# Substitutions in a minibinder against a DUF3240 domain-containing protein

The target was a DUF3240 domain-containing protein from Gammaproteobacteria, and the sequence used may represent a single domain of it.

Target sequence: MRTLLMINIPPTLEEDMVDYLLALDDVDGFTTFAVNGHGEGSYANVAEQVSGHRRRIHFEVLVEPGTVGTVIAGLANQVGKGIHYWYLPVSGFGQT

Starting minibinder, 92 residues: SEERERFFQRLEGLQVVLDKLNRLIDEGSSEPAIRKIYRVVKRIANRVLRQSGSPPELREPLNIENPDNEEIRRIIAALREFVRAELERLRQ

A model of the two together, with the target as the first chain:
């Protein structure tokens, strides 16, 4: 059984988040993609102020349920502030 | 400052992975396990050394392709001394 841990960060934290996750024994891998955030929050630059959306990086980490707490516990101290996360159980996964 | 805080945090993160890499080598861990953590060490060290303006003699050993454990130990020792010195400087 797996849990999908979703993490959303400002772009400035991307490299630190990658370093953090790569060093964890219980994280086999993860996927990232750039997104535009809409809604509440401060804009980082004039381009974002004009466009009305913020650049964020989204991480998808497929982990054992017991690993979620370990990953979350280190985020503030080893990566930084402004990190949003949520997680949900995965009903199935596989590889062909 | 946020920039100083982030640099401090990166130094501490580097210290953590250096300690982990030392333990893996001391325990006789598999080559893939050592290589995985060494790649993280390289990522952080390259960023931190560029930020500090450190001399090339600290950066050049990181370019060794497929270093053996003895080469990795020497790199760890140099980086640990660098981290110690920088953390002390930042506390000043």

The site centred on an acidic target helix, where E15, D16 and D19 lay beside the nonpolar L22 and A23. It extended into the following loop, at L24 and D25, and to a second segment running from A76 to K81. The binder faced this surface with its first two helices. Each round applied one or two substitutions to the current lead, initially the starting design, and was judged against it. All structures and binding effects described here were computed, and none was measured.

## Round 1: R43→K

Binder R43, on helix 2, formed salt bridges with target E15 and D19 and lay against D19. Replacing it with lysine was predicted to weaken binding. The variant could not be placed reliably on the target. Since the charge was conserved, arginine's longer reach or broad guanidinium group may have mattered.

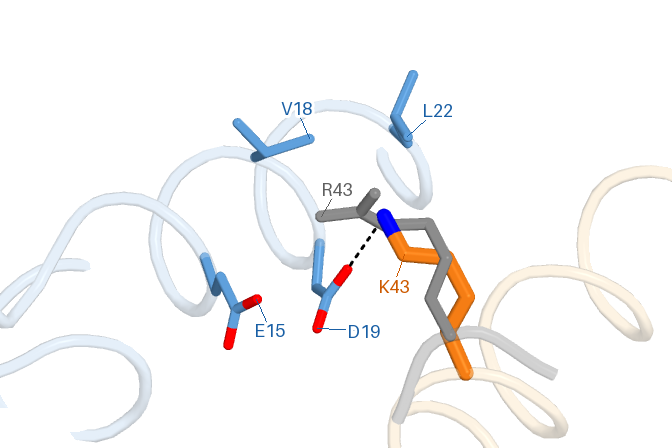
Binder R43→K beside target E15, V18, D19 and L22, with the old side chain in gray, the new one in orange and target residues in blue. Here and below, any dashes link polar atoms that lie close in one sampled model; only those that persist from model to model count as bonds in the text.

## Round 2: K36→H and R43→E

Two helix 2 residues changed together: K36, which hydrogen-bonded to the backbone of target L24, and R43, the partner of target E15 and D19. Predicted binding was much weaker, and no dependable bound arrangement emerged. Glutamate may have been repelled by the acidic site, although this round could not separate the two substitutions.

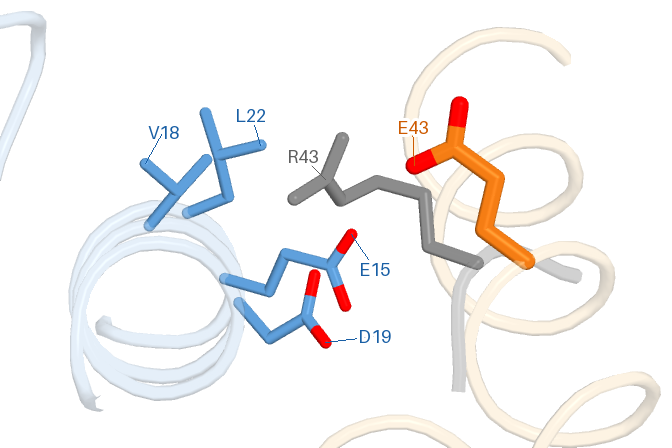
Binder R43→E with target E15, V18, D19 and L22.

## Round 3: I44→N

Binder I44, on helix 2, rested against target D19. Asparagine in its place was predicted to diminish binding sharply, and the binder's position became uncertain. A polar amide probably made a poor substitute for isoleucine's hydrocarbon surface, and asparagine is also less favorable in a helix.

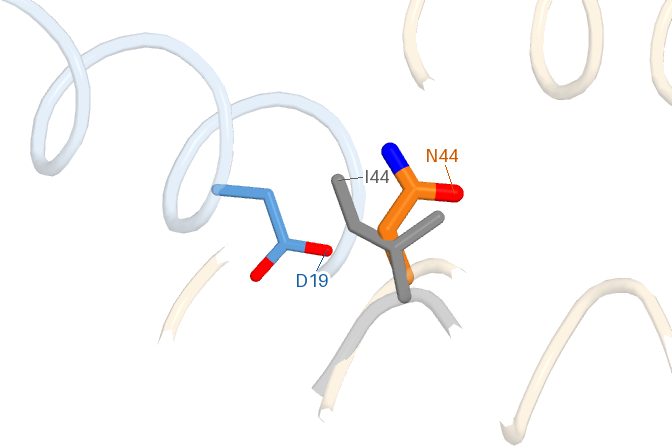
Binder I44→N next to target D19.

## Round 4: K20→Y

From helix 1, binder K20 donated a hydrogen bond to the backbone of target A23 and paired with target D25. With tyrosine there, predicted binding was far weaker. No trustworthy complex was obtained, plausibly because a rigid, neutral ring could not reproduce both interactions of the flexible, charged lysine.

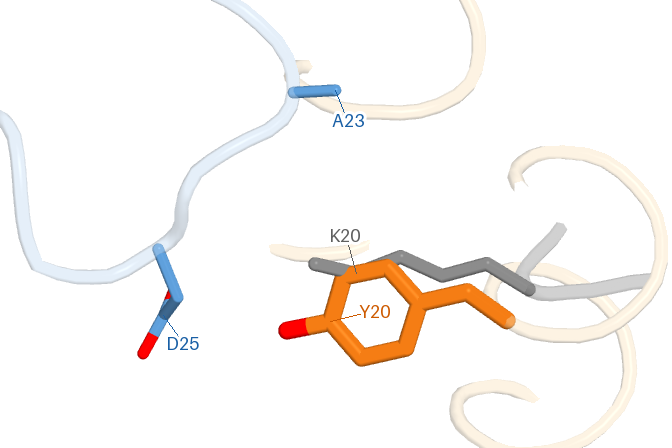
Binder K20→Y near target A23 and D25.

## Round 5: K36→H

Binder K36, with its hydrogen bond to the backbone of target L24, was now changed alone. Predicted binding was essentially unchanged, and the current lead was retained. H36 bonded to the backbone of target L22 instead, while binder I37 and V40 lost contact with target A23. This tolerance suggested that the loss in round 2 arose from R43→E or from the combination.

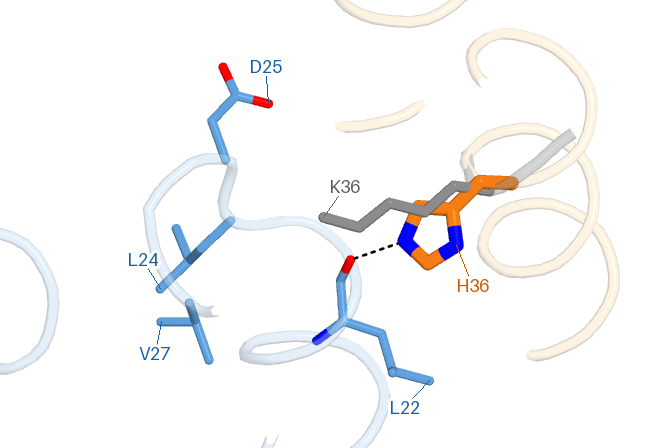
Binder K36→H among target L22, L24, D25 and V27.

## Round 6: R6→L and L87→K

Binder R6, on helix 1, formed a salt bridge with target D16, whereas L87, on helix 4, had no persistent contact with the target. Together, the substitutions were predicted to strengthen binding, and both were carried forward.

L6 only grazed target L13, D16 and V79, K87 made no lasting contact, and binder R43 lost its salt bridge to target E15. These contacts did not explain the gain. Leucine may have suited the partly nonpolar surroundings, or lysine may have benefited the binder's own fold, but neither was tested alone.

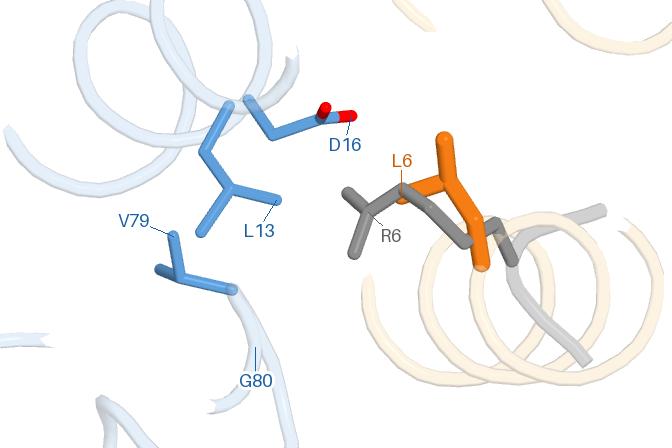
Binder R6→L with target L13, D16, V79 and G80.

## Round 7: Q9→N

Binder Q9, on helix 1, brushed the target segment from A76 to K81. Shortening it to asparagine was predicted to boost binding, and the variant became the current lead. N9 settled against target N77. With one methylene fewer, the amide probably fitted this surface more closely and had less flexibility to lose.

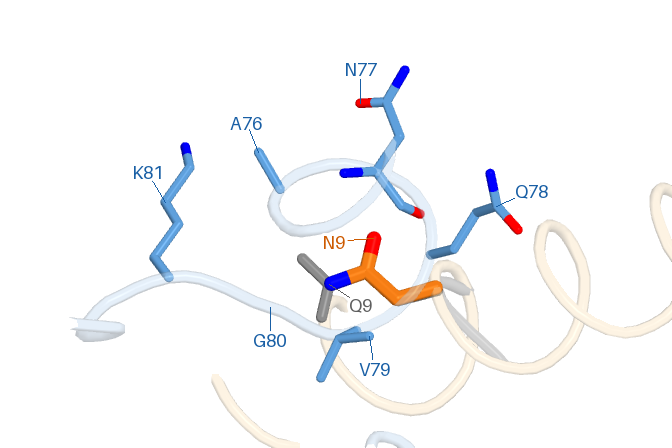
Binder Q9→N alongside target residues A76 to K81.

## Round 8: K36→M and R47→H

In the current lead, binder K36 made only glancing contact with target L22, L24 and V27. Further along helix 2, R47 lay against target E15 and formed salt bridges with D16 and D19. The double substitution was predicted to weaken binding greatly, and it left the binding mode unresolved. Loss of the arginine's salt bridges seemed the likelier cause, though the two effects were confounded.

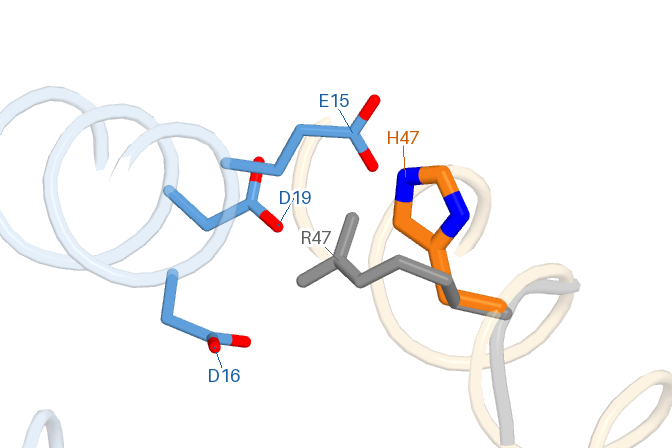
Binder R47→H, overlaid on the earlier design's pose, with target E15, D16 and D19.

## Round 9: R47→S

Serine next replaced binder R47, which spanned target E15, D16 and D19. Predicted binding was much weaker, with no reliable placement of the binder. A short, neutral side chain presumably could neither reach the acidic cluster nor offset its charge.

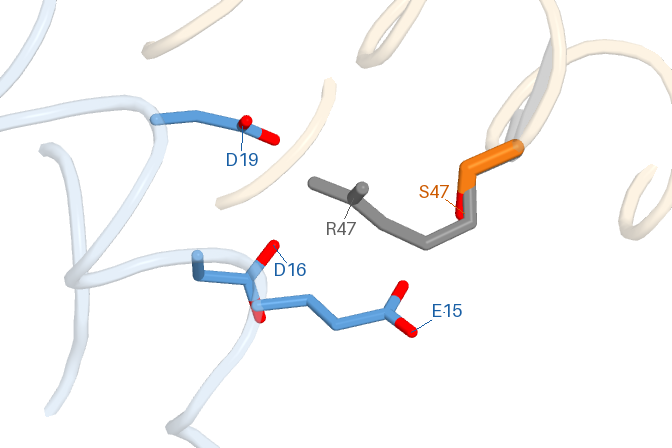
Binder R47→S, superimposed on the earlier design's pose, near target E15, D16 and D19.

## Round 10: R10→G and V16→I

On helix 1, binder R10 lay against target D16 in a salt bridge, and binder V16 contacted target Q78. Changing both was predicted to diminish binding severely.

The binder shifted, leaving G10 without a stable contact and I16 only skimming target A23. Binder K20 exchanged its links to target A23 and D25 for a hydrogen bond to the L22 backbone. Binder V17 gained contact with A23 as I37 lost it, and binder N9 gained a backbone hydrogen bond to target Q78. Glycine may have both removed an anchor and loosened the helix, but its share of the loss was not isolated.

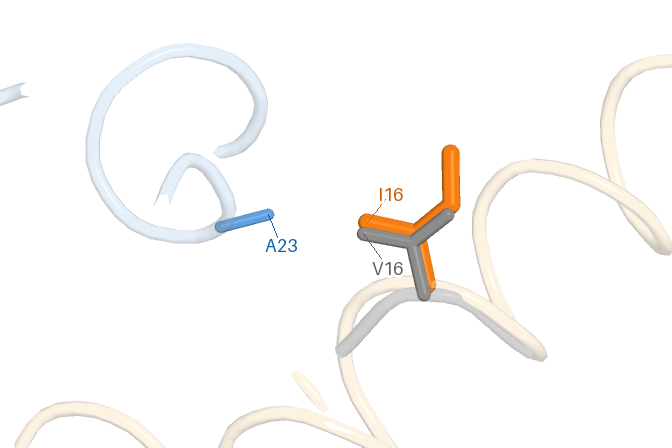
Binder V16→I near target A23, with the old binder laid onto the new pose.

## Round 11: R47→H

Binder R47, the partner of target E15, D16 and D19, was changed to histidine with K36 left intact. This was predicted to weaken binding substantially, and no convincing complex formed. R47→H was therefore sufficient for a loss like that in round 8, probably because histidine is shorter than arginine and mostly uncharged at neutral pH.

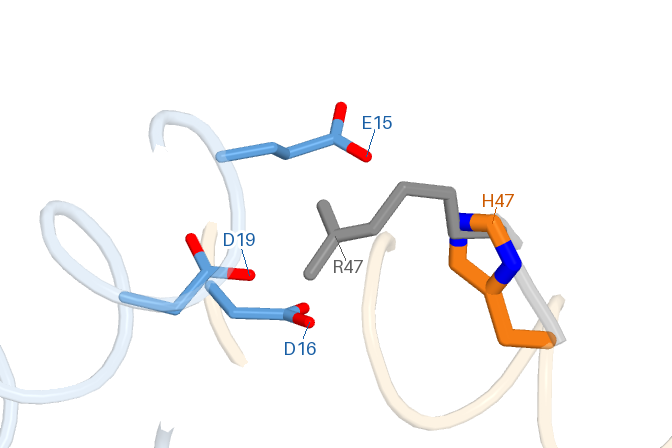
Binder R47→H facing target E15, D16 and D19.

## Round 12: K20→R and K36→R

Arginine replaced two binder lysines: K20, which engaged target D25 and the A23 backbone, and K36, which lightly touched target L22, L24 and V27. Predicted binding was far weaker.

R20 nevertheless kept both interactions and also lay against D25. R36 bonded to the target L22 backbone and paired with D25, while binder V40 regained contact with target A23. The contacts thus offered no explanation, and neither substitution could be singled out.

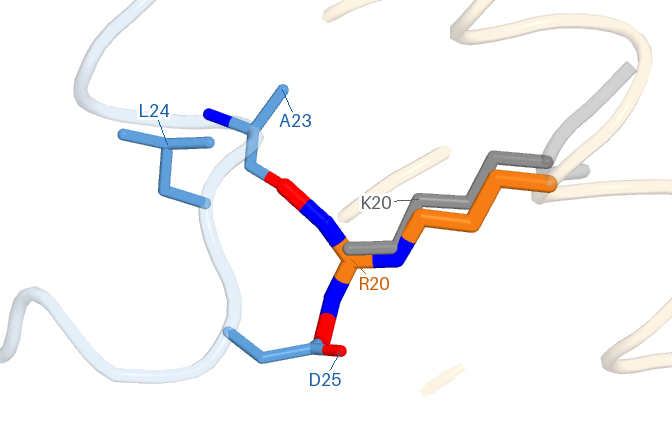
Binder K20→R beside target A23, L24 and D25.

## Round 13: V16→L

Binder V16 sat against target Q78. Enlarging it to leucine was predicted to diminish binding. L16 still met Q78 and binder V40 gained contact with target A23, but binder N9 parted from target N77. The extra bulk may have disturbed the fit of helix 1 along this segment.

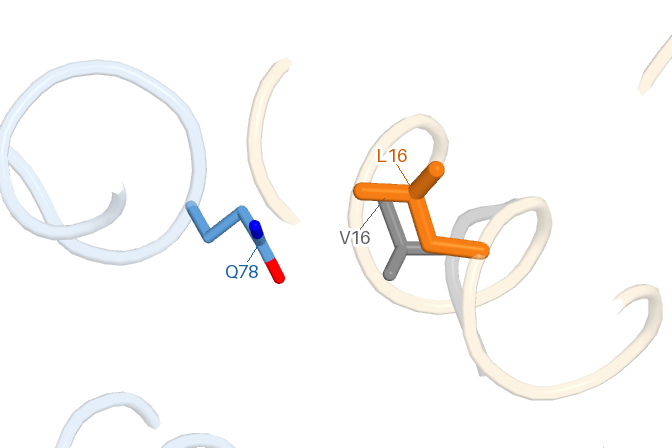
Binder V16→L next to target Q78.

## Round 14: R43→E

In the current lead, binder R43 leaned on target D19 and formed a salt bridge with it. When glutamate reversed the charge, predicted binding was weaker. E43 retained only marginal contact with D19, consistent with the loss of an arginine pairing suited to that carboxylate.

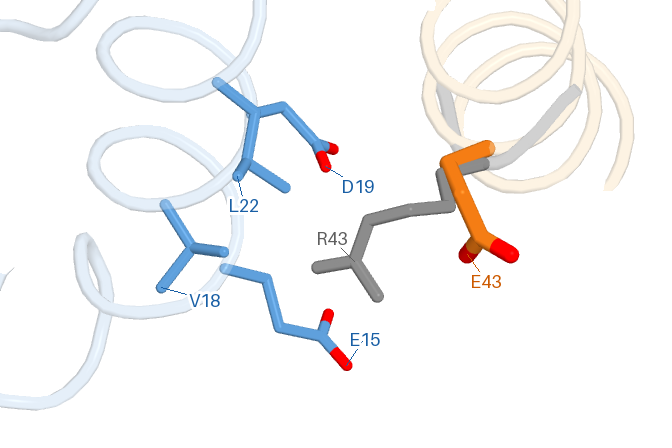
Binder R43→E near target E15, V18, D19 and L22.

## Round 15: R43→K

The substitution from round 1 was repeated on the current lead, where binder R43 paired with target D19. It was predicted to weaken binding greatly, even though K43 preserved both the packing and the salt bridge. The contacts did not explain why lysine fared worse than glutamate. Taken together, the variants suggested a preference for arginine itself that charge alone could not account for.

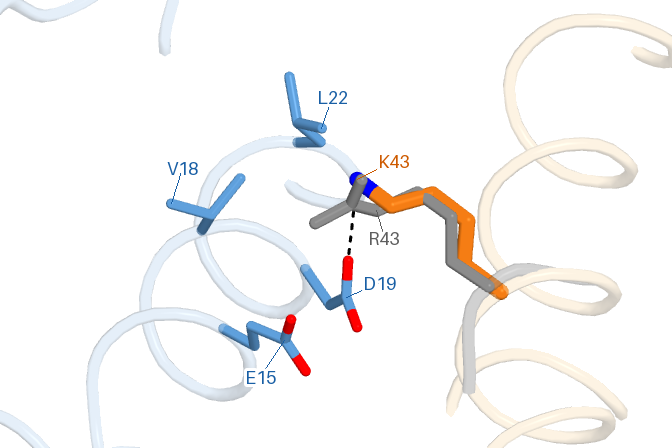
Binder R43→K with target E15, V18, D19 and L22.

## Round 16: R10→K

Binder R10, which held target D16 through packing and a salt bridge, was exchanged for lysine. Predicted binding was much weaker, and the variant's orientation on the target was uncertain. The pairing with D16 may have depended on arginine's length and its ability to donate two hydrogen bonds to one carboxylate.

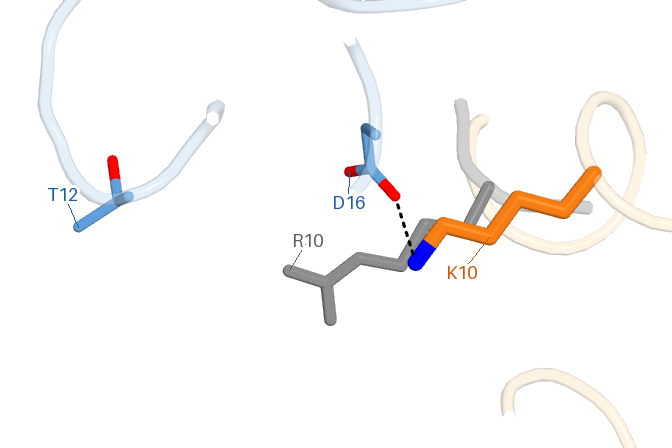
Binder R10→K beside target T12 and D16.

## Round 17: R10→P

Proline then replaced the same binder arginine opposite target D16. This was predicted to diminish binding sharply, and no well-defined complex resulted. Proline cannot form the salt bridge and, lacking a backbone amide hydrogen, probably also distorted helix 1.

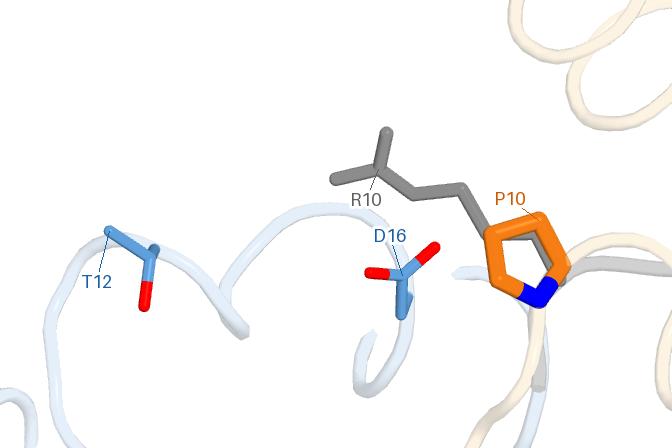
Binder R10→P, laid onto the earlier design's pose, with target T12 and D16.

## Round 18: G13→A

Binder G13, on helix 1, scarcely reached target Q78. Alanine was predicted to strengthen binding and was kept. A13 nestled against Q78, suggesting that its methyl group filled a small gap. Alanine's greater helix propensity may also have helped.

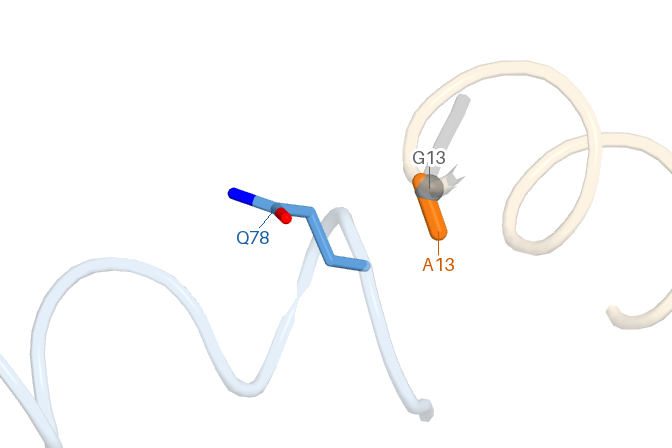
Binder G13→A next to target Q78.

## The design with R6→L, Q9→N, G13→A and L87→K

The best design overall came from round 18 and carried these four substitutions. Its predicted binding was far stronger than that of the starting design, and its interface was modelled with confidence.

Final sequence: SEERELFFNRLEALQVVLDKLNRLIDEGSSEPAIRKIYRVVKRIANRVLRQSGSPPELREPLNIENPDNEEIRRIIAALREFVRAEKERLRQ

Helix 1 contacted both parts of the site, including a salt bridge from binder E5 to target K81. Helix 2 followed the acidic target helix, with binder R47 forming salt bridges to E15, D16 and D19.

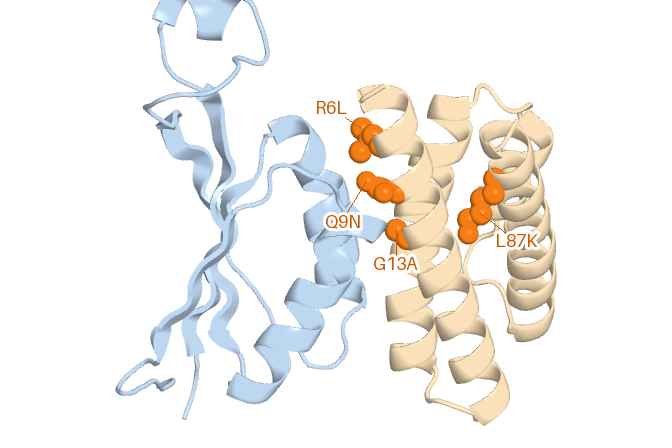
The final complex, with the target in pale blue, the binder in pale orange and side chains that differ from the start as orange spheres.

## What the target wants from a binder

The predictions favored arginine at binder positions 10, 43 and 47, facing target E15, D16 and D19, and lysine at position 20, facing target D25 and the A23 backbone. Nonpolar binder residues I37, V40 and I44 covered target D19, L22 and A23, although only I44 was varied. Against target N77 and Q78, compact side chains were preferred: asparagine at binder position 9, alanine at 13 and valine at 16. Binder L6 and K87 were supported only as a pair, and position 36 tolerated histidine in the starting design.

The predictions argued against replacing any of the three central arginines, even with lysine at 10 or 43. They also disfavored tyrosine at 20, paired arginines at 20 and 36, asparagine at 44 and the bulkier leucine at 16. Overall, they favored a binder that met the acidic helix with arginines and neighboring nonpolar residues, and the adjacent segment with small, closely fitting side chains.